An arginine on one of the target's helices stood out at this site, offering a charged, hydrogen-bonding tip beside a broad stretch of aromatic and aliphatic side chains. The target was peroxisomal membrane protein 11C from Cucujiformia, and the binder was a three-helix minibinder of 92 residues.

Target sequence: MLMKVLDEICLLLETYKGRDKILRTLCYTTRLIGGLQENQEIAKKLLRFSSVMSDTRATLRLLDDLPMLQYNIQYGFGSQEPDKFMAQLGVLTNVIDQVYFPIEKMAWLAEHNLISGVNNSKWDTASSICWVLSIYLTLTKTLRYIAVLRKHEKCNSK

Starting binder sequence: DDDEDEVAFILLVVAKALELAALILGLIFDHKDDRRVQAIFAFLNILSDFFFSPFKNRYKKYLKNSGDDPDDKFRKYILQDLYDRFGFPLRF

Structure prediction before any mutation:
């Protein structure tokens, strides 16, 4: 039992995606507990730990421009989408996602005082707006996919 | 099972709506200044991750069990597109 649990944890840690998921879980769990903790000294330590985990994830994301570019090239203009509207949503989302990473980089550089004359708060807000738009468009695609799947099932059941 | 797929897609929508709500909360209330806003933000993201898991499990099941049948290829494409967009782990 203990050895099987250890093996599964190590498999997660051997992948970048798995390690990032662990960091994300640590980040949000400690932030939740820290926000609810009555002891101010413990709360500060938990929120500090959460901030370190979040900063680590942000630093690792600096390298994501190339994987995002590869995905966008493979997606192309959405020729494999069920219709033209879905393709346009996908391309628009891909453009927003590709612009997001440079904007986040500017915020990261300003936060760490690696460039001067840049307002960290402004760039951080711009990256969050890109993120909101990306999720909104992808939610729209998800709802359309559900509708397409239901229509496809009705046709097949006849 | 088609019922499991529909439930997974509904939970995916809920998960990403929760993530969207958390981001909007962060933009409006500047969660860095208020521990309660930070806790709500964290809770929404944890809940989003929990509801994303059924979709991820269905995607992995289709990768493992899918064949060359046109219906399987169509479902696999949709699942893979959504997994890539919402499951891109380095972004979220």
């Amino acid at each position: 039992m203990l050895m099987k649990v250890l093996d599964e944890i190590c498999l997660l840690l051997e992948t970048y995606k798995g390690r990032d998921k662990i960091l994300r879980t640590l980040c949000y769990t400690t932030r939740l507990i820290g926000g609810l903790q009555e002891n101010q000294e413990i709360a500060k330590k938990l929120l500090r730990f959460s901030s370190v985990m979040s900063d680590t994830r942000a630093t690792l994301r600096l390298l994501d421009d190339l994987p995002m570019l590869q995905y966008n090239i493979q997606y192309g203009f959405g020729s494999q989408e069920p219709d033209k509207f879905m393709a346009q949503l996908g391309v628009l989302t891909n453009v927003i996602d590709q612009v997001y990473f440079p904007i986040e980089k500017m915020a990261w550089l300003a936060e760490h005082n690696l460039i001067s004359g840049v307002n960290n708060s402004k760039w951080d807000t711009a990256s969050s707006i890109c993120w909101v738009l990306s999720i909104y468009l992808t939610l729209t695609k998800t709802l359309r996919y559900i509708a397409v799947l239901r229509k496809h099932e009705k046709c097949n059941s006849k | 099972d088609d019922d499991e797929d529909e439930v997974a897609f509904i939970l995916l929508v809920v998960a990403k709506a929760l993530e969207l709500a958390a981001l909007i909360l962060g933009l409006i209330f500047d969660h860095k200044d208020d521990r309660r806003v930070q806790a709500i933000f964290a809770f929404l993201n944890i809940l989003s991750d929990f509801f994303f898991s059924p979709f991820k499990n269905r995607y992995k099941k289709y990768l493992k069990n899918s064949g060359d049948d046109p219906d399987d290829k169509f479902r696999k494409y949709i699942l893979q597109d959504l997994y890539d967009r919402f499951g891109f782990p380095l972004r979220f």

That arginine, target R24, began with a hydrogen bond to binder N45 and a salt bridge to binder D49. Every structure and every effect on binding here was computed by a prediction model, not measured. Each design was compared with the incumbent, the best binder up to that point.

The first design, I46Y in binder helix 2, was predicted to destabilize the complex. Isoleucine had rested against target Y28 and L32, whereas tyrosine left both and only grazed target T29, suggesting that the long ring fitted poorly. Binder D71 also lost its hydrogen bond to target H152.

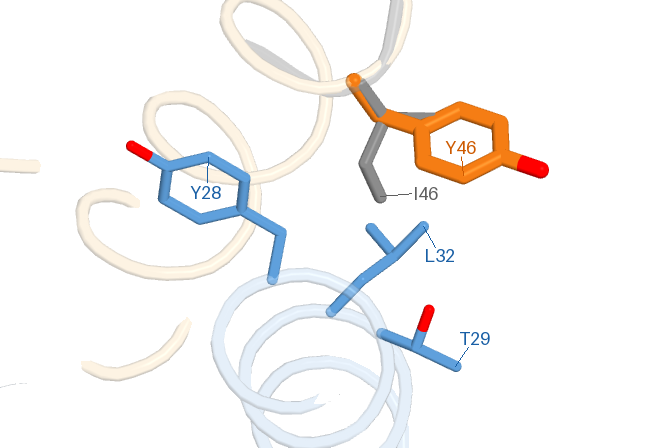
I46Y is shown with the old side chain in gray, the new one in orange, and target Y28, T29 and L32 in blue. Only one of the repeated predictions is pictured each time, with dashes for its possible hydrogen bonds; the text counts only contacts that most of the models share.

A42E, a turn earlier on that helix, was predicted to destabilize the complex greatly. Alanine had nestled among target Y28, R31 and L32. The glutamate design could not be placed reliably, so one can only infer that a larger, charged group was hard to accommodate there.

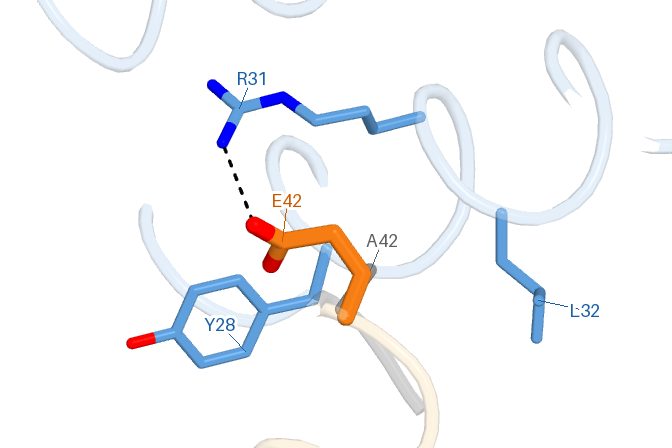
A42E is shown with target Y28, R31 and L32.

Strong destabilization was also predicted for Q38F in helix 2. Phenylalanine lay against target R31 just as glutamine had. Elsewhere, binder I46 lost touch with target L32, while binder F88 and P89 reached target Y71 and D20, respectively. These shifts did not readily explain so large a penalty.

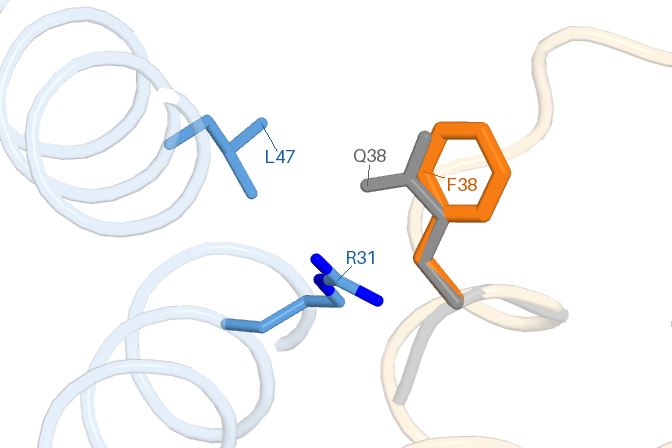
Q38F appears beside target R31 and L47.

F74L, in helix 3, left predicted stability about the same. The ring had covered target V148, L149 and H152, while the smaller leucine kept only H152, and binder D71 gave up hydrogen bonds to target H152 and N156. This patch apparently contributed little.

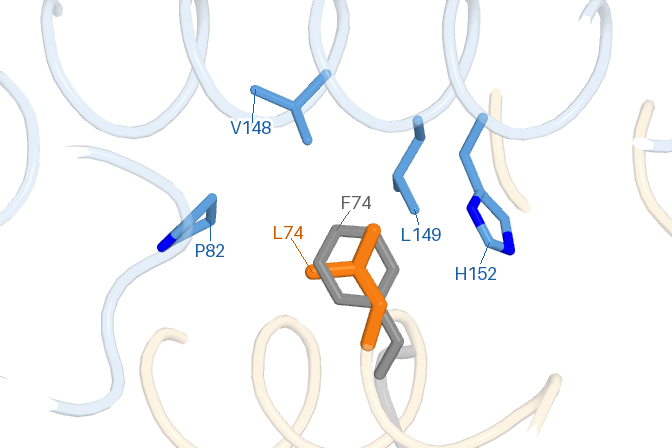
F74L is drawn with target P82, V148, L149 and H152.

With A42W, the prediction was a far less stable complex. Alanine's fit against target Y28, R31 and L32 gave way to no trustworthy arrangement. Since a charged and an aromatic replacement fared alike, lack of room was the simplest explanation for both.

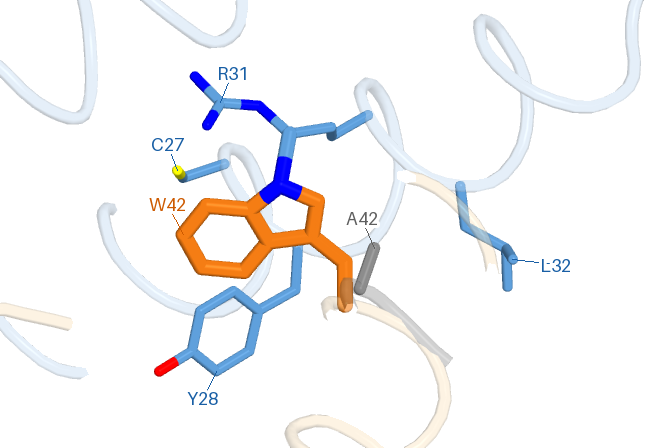
A42W is shown among target C27, Y28, R31 and L32.

The I46L design was predicted to be about as stable as the incumbent. Leucine held on to target Y28 but not L32, and binder F86 came away from target T138. Set beside the tyrosine result, this suggested that a medium aliphatic side chain reaching target Y28 was enough.

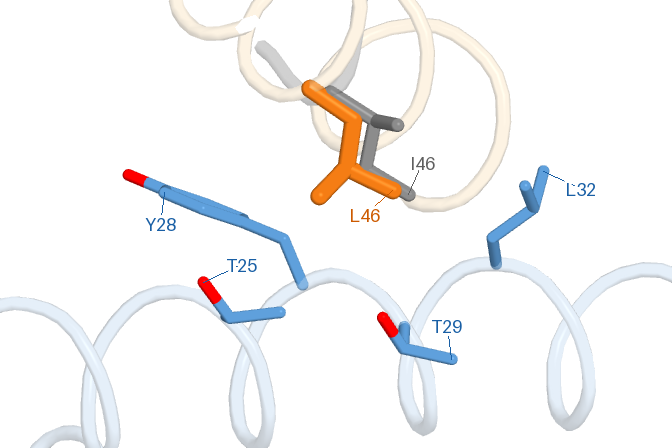
I46L appears with target T25, Y28, T29 and L32.

L20R, in helix 1, was predicted to destabilize the complex severely. Leucine had sat against target V132 and I135, but arginine found no lasting partner, probably because that nonpolar surface could not compensate its charge. Binder V13, F41 and D84 also lost their respective contacts with target T142, Y28 and Y71. The starting binder remained the incumbent.

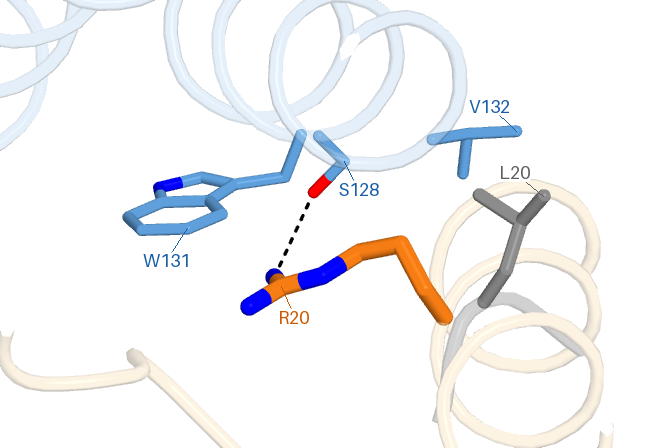
L20R is shown with target S128, W131 and V132, with the old binder overlaid on the new pose.

P89Q, near the end of helix 3, was predicted to stabilize the complex. Proline had merely brushed target K17 and D20. Glutamine lay against a different helix, touching target I135 and hydrogen bonding to target T138 and to both the side chain and backbone of target S134.

Its neighbours rearranged too. Binder F88 met target Y71, the backbone of binder L90 took over from that of F92 in bonding to target R24, and the backbone of binder R91 bonded to target R57. The gain may have come from the new amide, from lifting proline's backbone constraint, or from both. This design became the incumbent, and P89Q was carried forward.

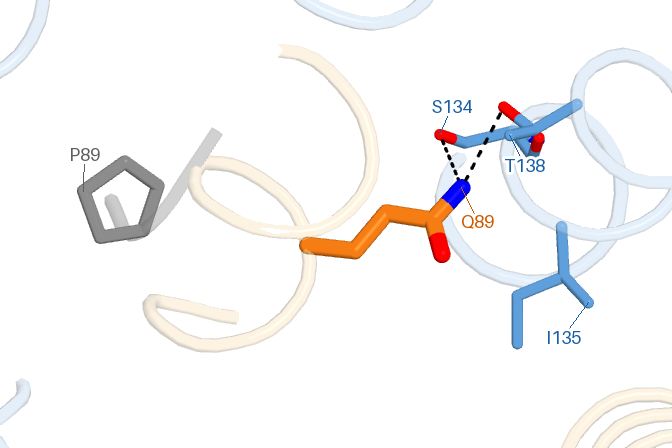
P89Q is shown with target S134, I135 and T138, with the old binder overlaid on the new pose.

A17L, in helix 1, made no appreciable difference to predicted stability. Leucine turned alanine's glancing touch on target L139 into a fuller contact, but extra nonpolar packing there seemed to add little, and the swap was not kept.

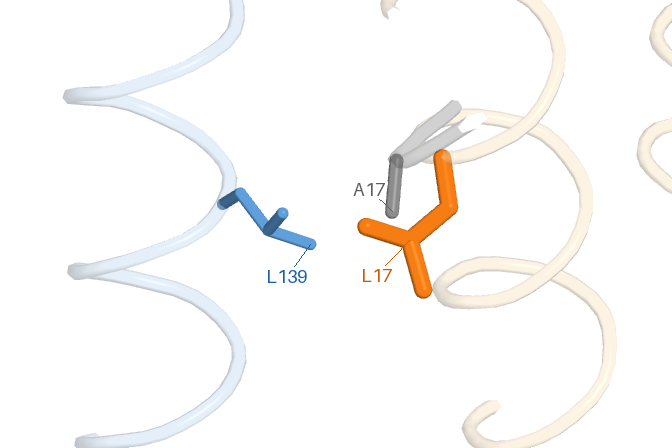
A17L is drawn beside target L139.

Predicted stability also held level with P54L in helix 2. Neither residue engaged the target consistently. Elsewhere, binder Y77 and D81 lost hydrogen bonds to target E81 and Y145, binder R85 stopped packing against target K141, and binder D5 neared the like-charged target E153, all without evident net cost.

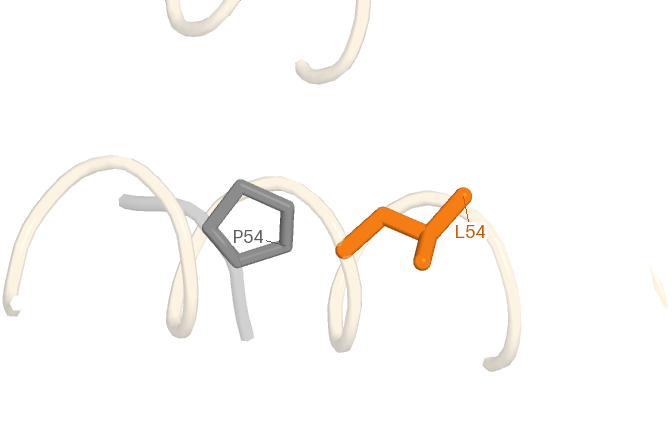
P54L is shown with no target residue near enough to draw.

R35K, in helix 2, was predicted to be neutral. In the incumbent, arginine hydrogen bonded to target Q40 and leaned on target L47. Lysine kept the latter contact, touched target G35 and bonded to the backbone of target Q37, so either long, basic side chain seemed to serve.

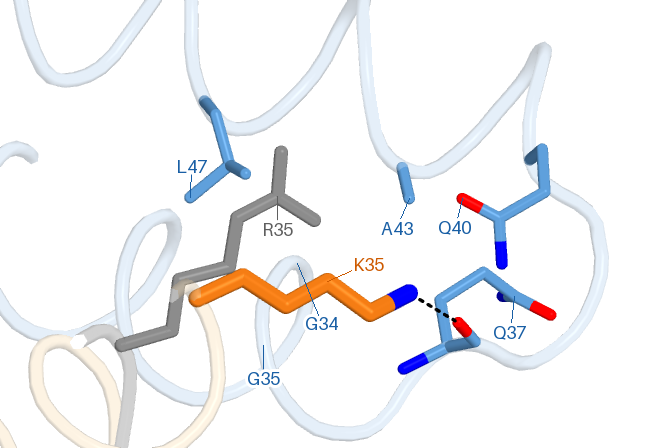
R35K appears with target G34, G35, Q37, Q40, A43 and L47.

The swap E6D, early in helix 1, was predicted neither to stabilize nor to destabilize the complex. The shorter aspartate scarcely reached target R150, with which glutamate had formed a salt bridge. Backbone hydrogen bonds from binder R91 and F92 to target R57 and Y100 also disappeared. The salt bridge looked dispensable, as those exposed to water often are.

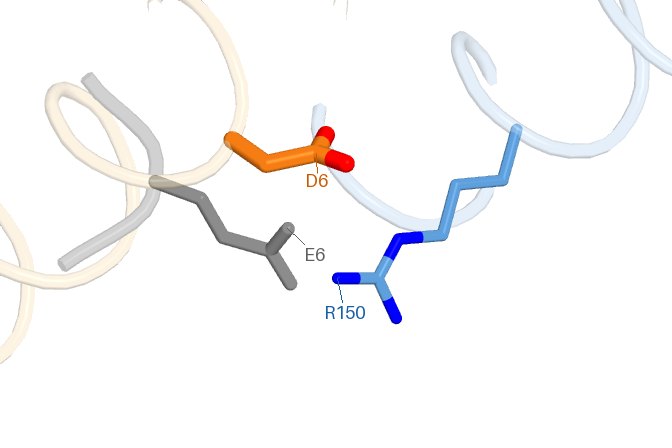
E6D is shown beside target R150.

R91K, next to the binder's C terminus, left the prediction essentially unchanged. Lysine preserved arginine's packing against target Y16, its salt bridge to target D64 and its backbone bond to target R61. It dropped a backbone bond to target R57 but no longer sat near the positive target K17. Retaining the charge plausibly made the exchange easy.

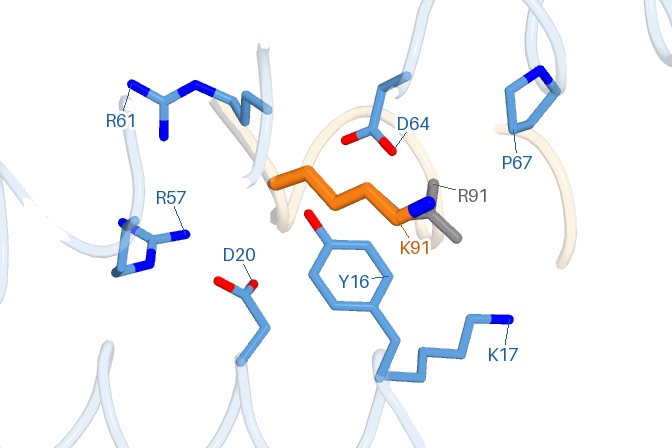
R91K is drawn with target Y16, K17, D20, R57, R61, D64 and P67.

The E6F design roughly matched the incumbent in predicted stability. Phenylalanine traded the salt bridge to target R150 for packing against that residue and target I146, while binder R75 left target L149. This again implied that the charge pair was optional. The incumbent still carried only P89Q.

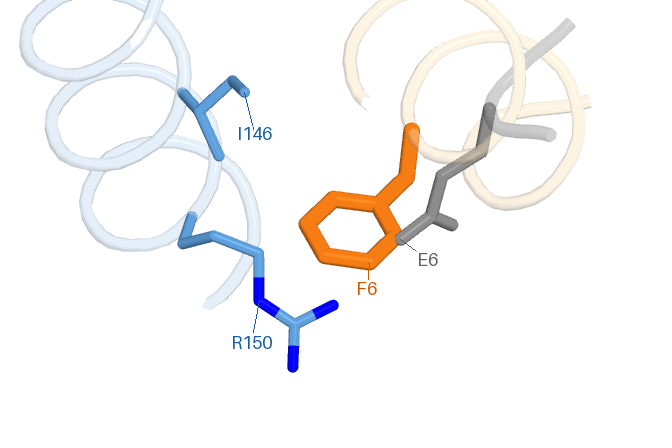
E6F appears with target I146 and R150.

K16Q, in the middle of helix 1, was predicted to stabilize the complex. Lysine had only skimmed target I135 and L139, whereas glutamine settled against L139 and hydrogen bonded to target T142. A neutral amide probably suited this largely nonpolar patch better than a charge, while still pairing with the threonine hydroxyl.

Binder E19 also gained a salt bridge to target R24, binder L12 met target T142, and the backbone of binder Q89 bonded to target W131. In return, binder A39, R75 and D81 lost their respective contacts with target L32, L149 and Y145. The swap was kept.

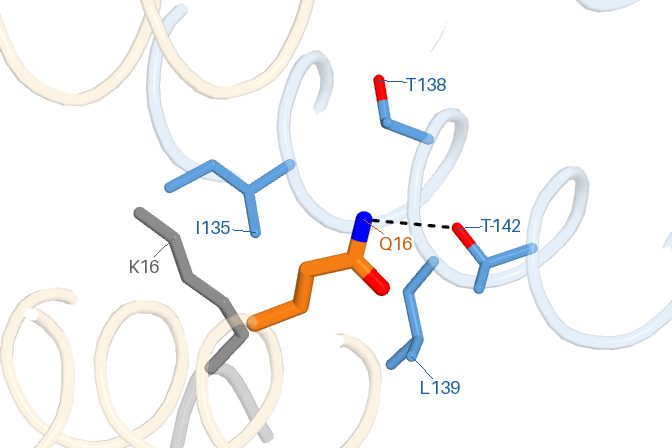
K16Q is shown with target I135, T138, L139 and T142.

The best design overall combined P89Q and K16Q. Its interface was modelled with confidence, and its complex was predicted to be far more stable than the starting one.

Final binder sequence: DDDEDEVAFILLVVAQALELAALILGLIFDHKDDRRVQAIFAFLNILSDFFFSPFKNRYKKYLKNSGDDPDDKFRKYILQDLYDRFGFQLRF

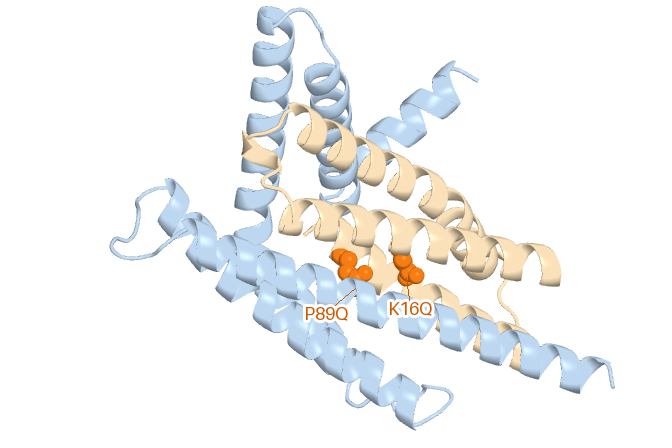
The whole final complex is shown with the target in pale blue, the binder in pale orange, and the side chains from K16Q and P89Q as orange spheres.

Taken together, the predictions favored a binder with a close nonpolar fit and neutral amides facing the target's hydroxyl groups. That meant glutamine at binder position 16 for target T142 and at 89 for target S134 and T138, along with leucine at 20 against target V132 and I135. On binder helix 2 they favored glutamine at 38 beside target R31, a small alanine at 42, and isoleucine or leucine at 46 against target Y28.

Binder positions 6, 17, 35, 54, 74 and 91 tolerated the swaps tried but gained nothing from them. The changes the predictions argued against were a positive charge at 20, a large side chain at 42, and an aromatic ring at 38 or 46.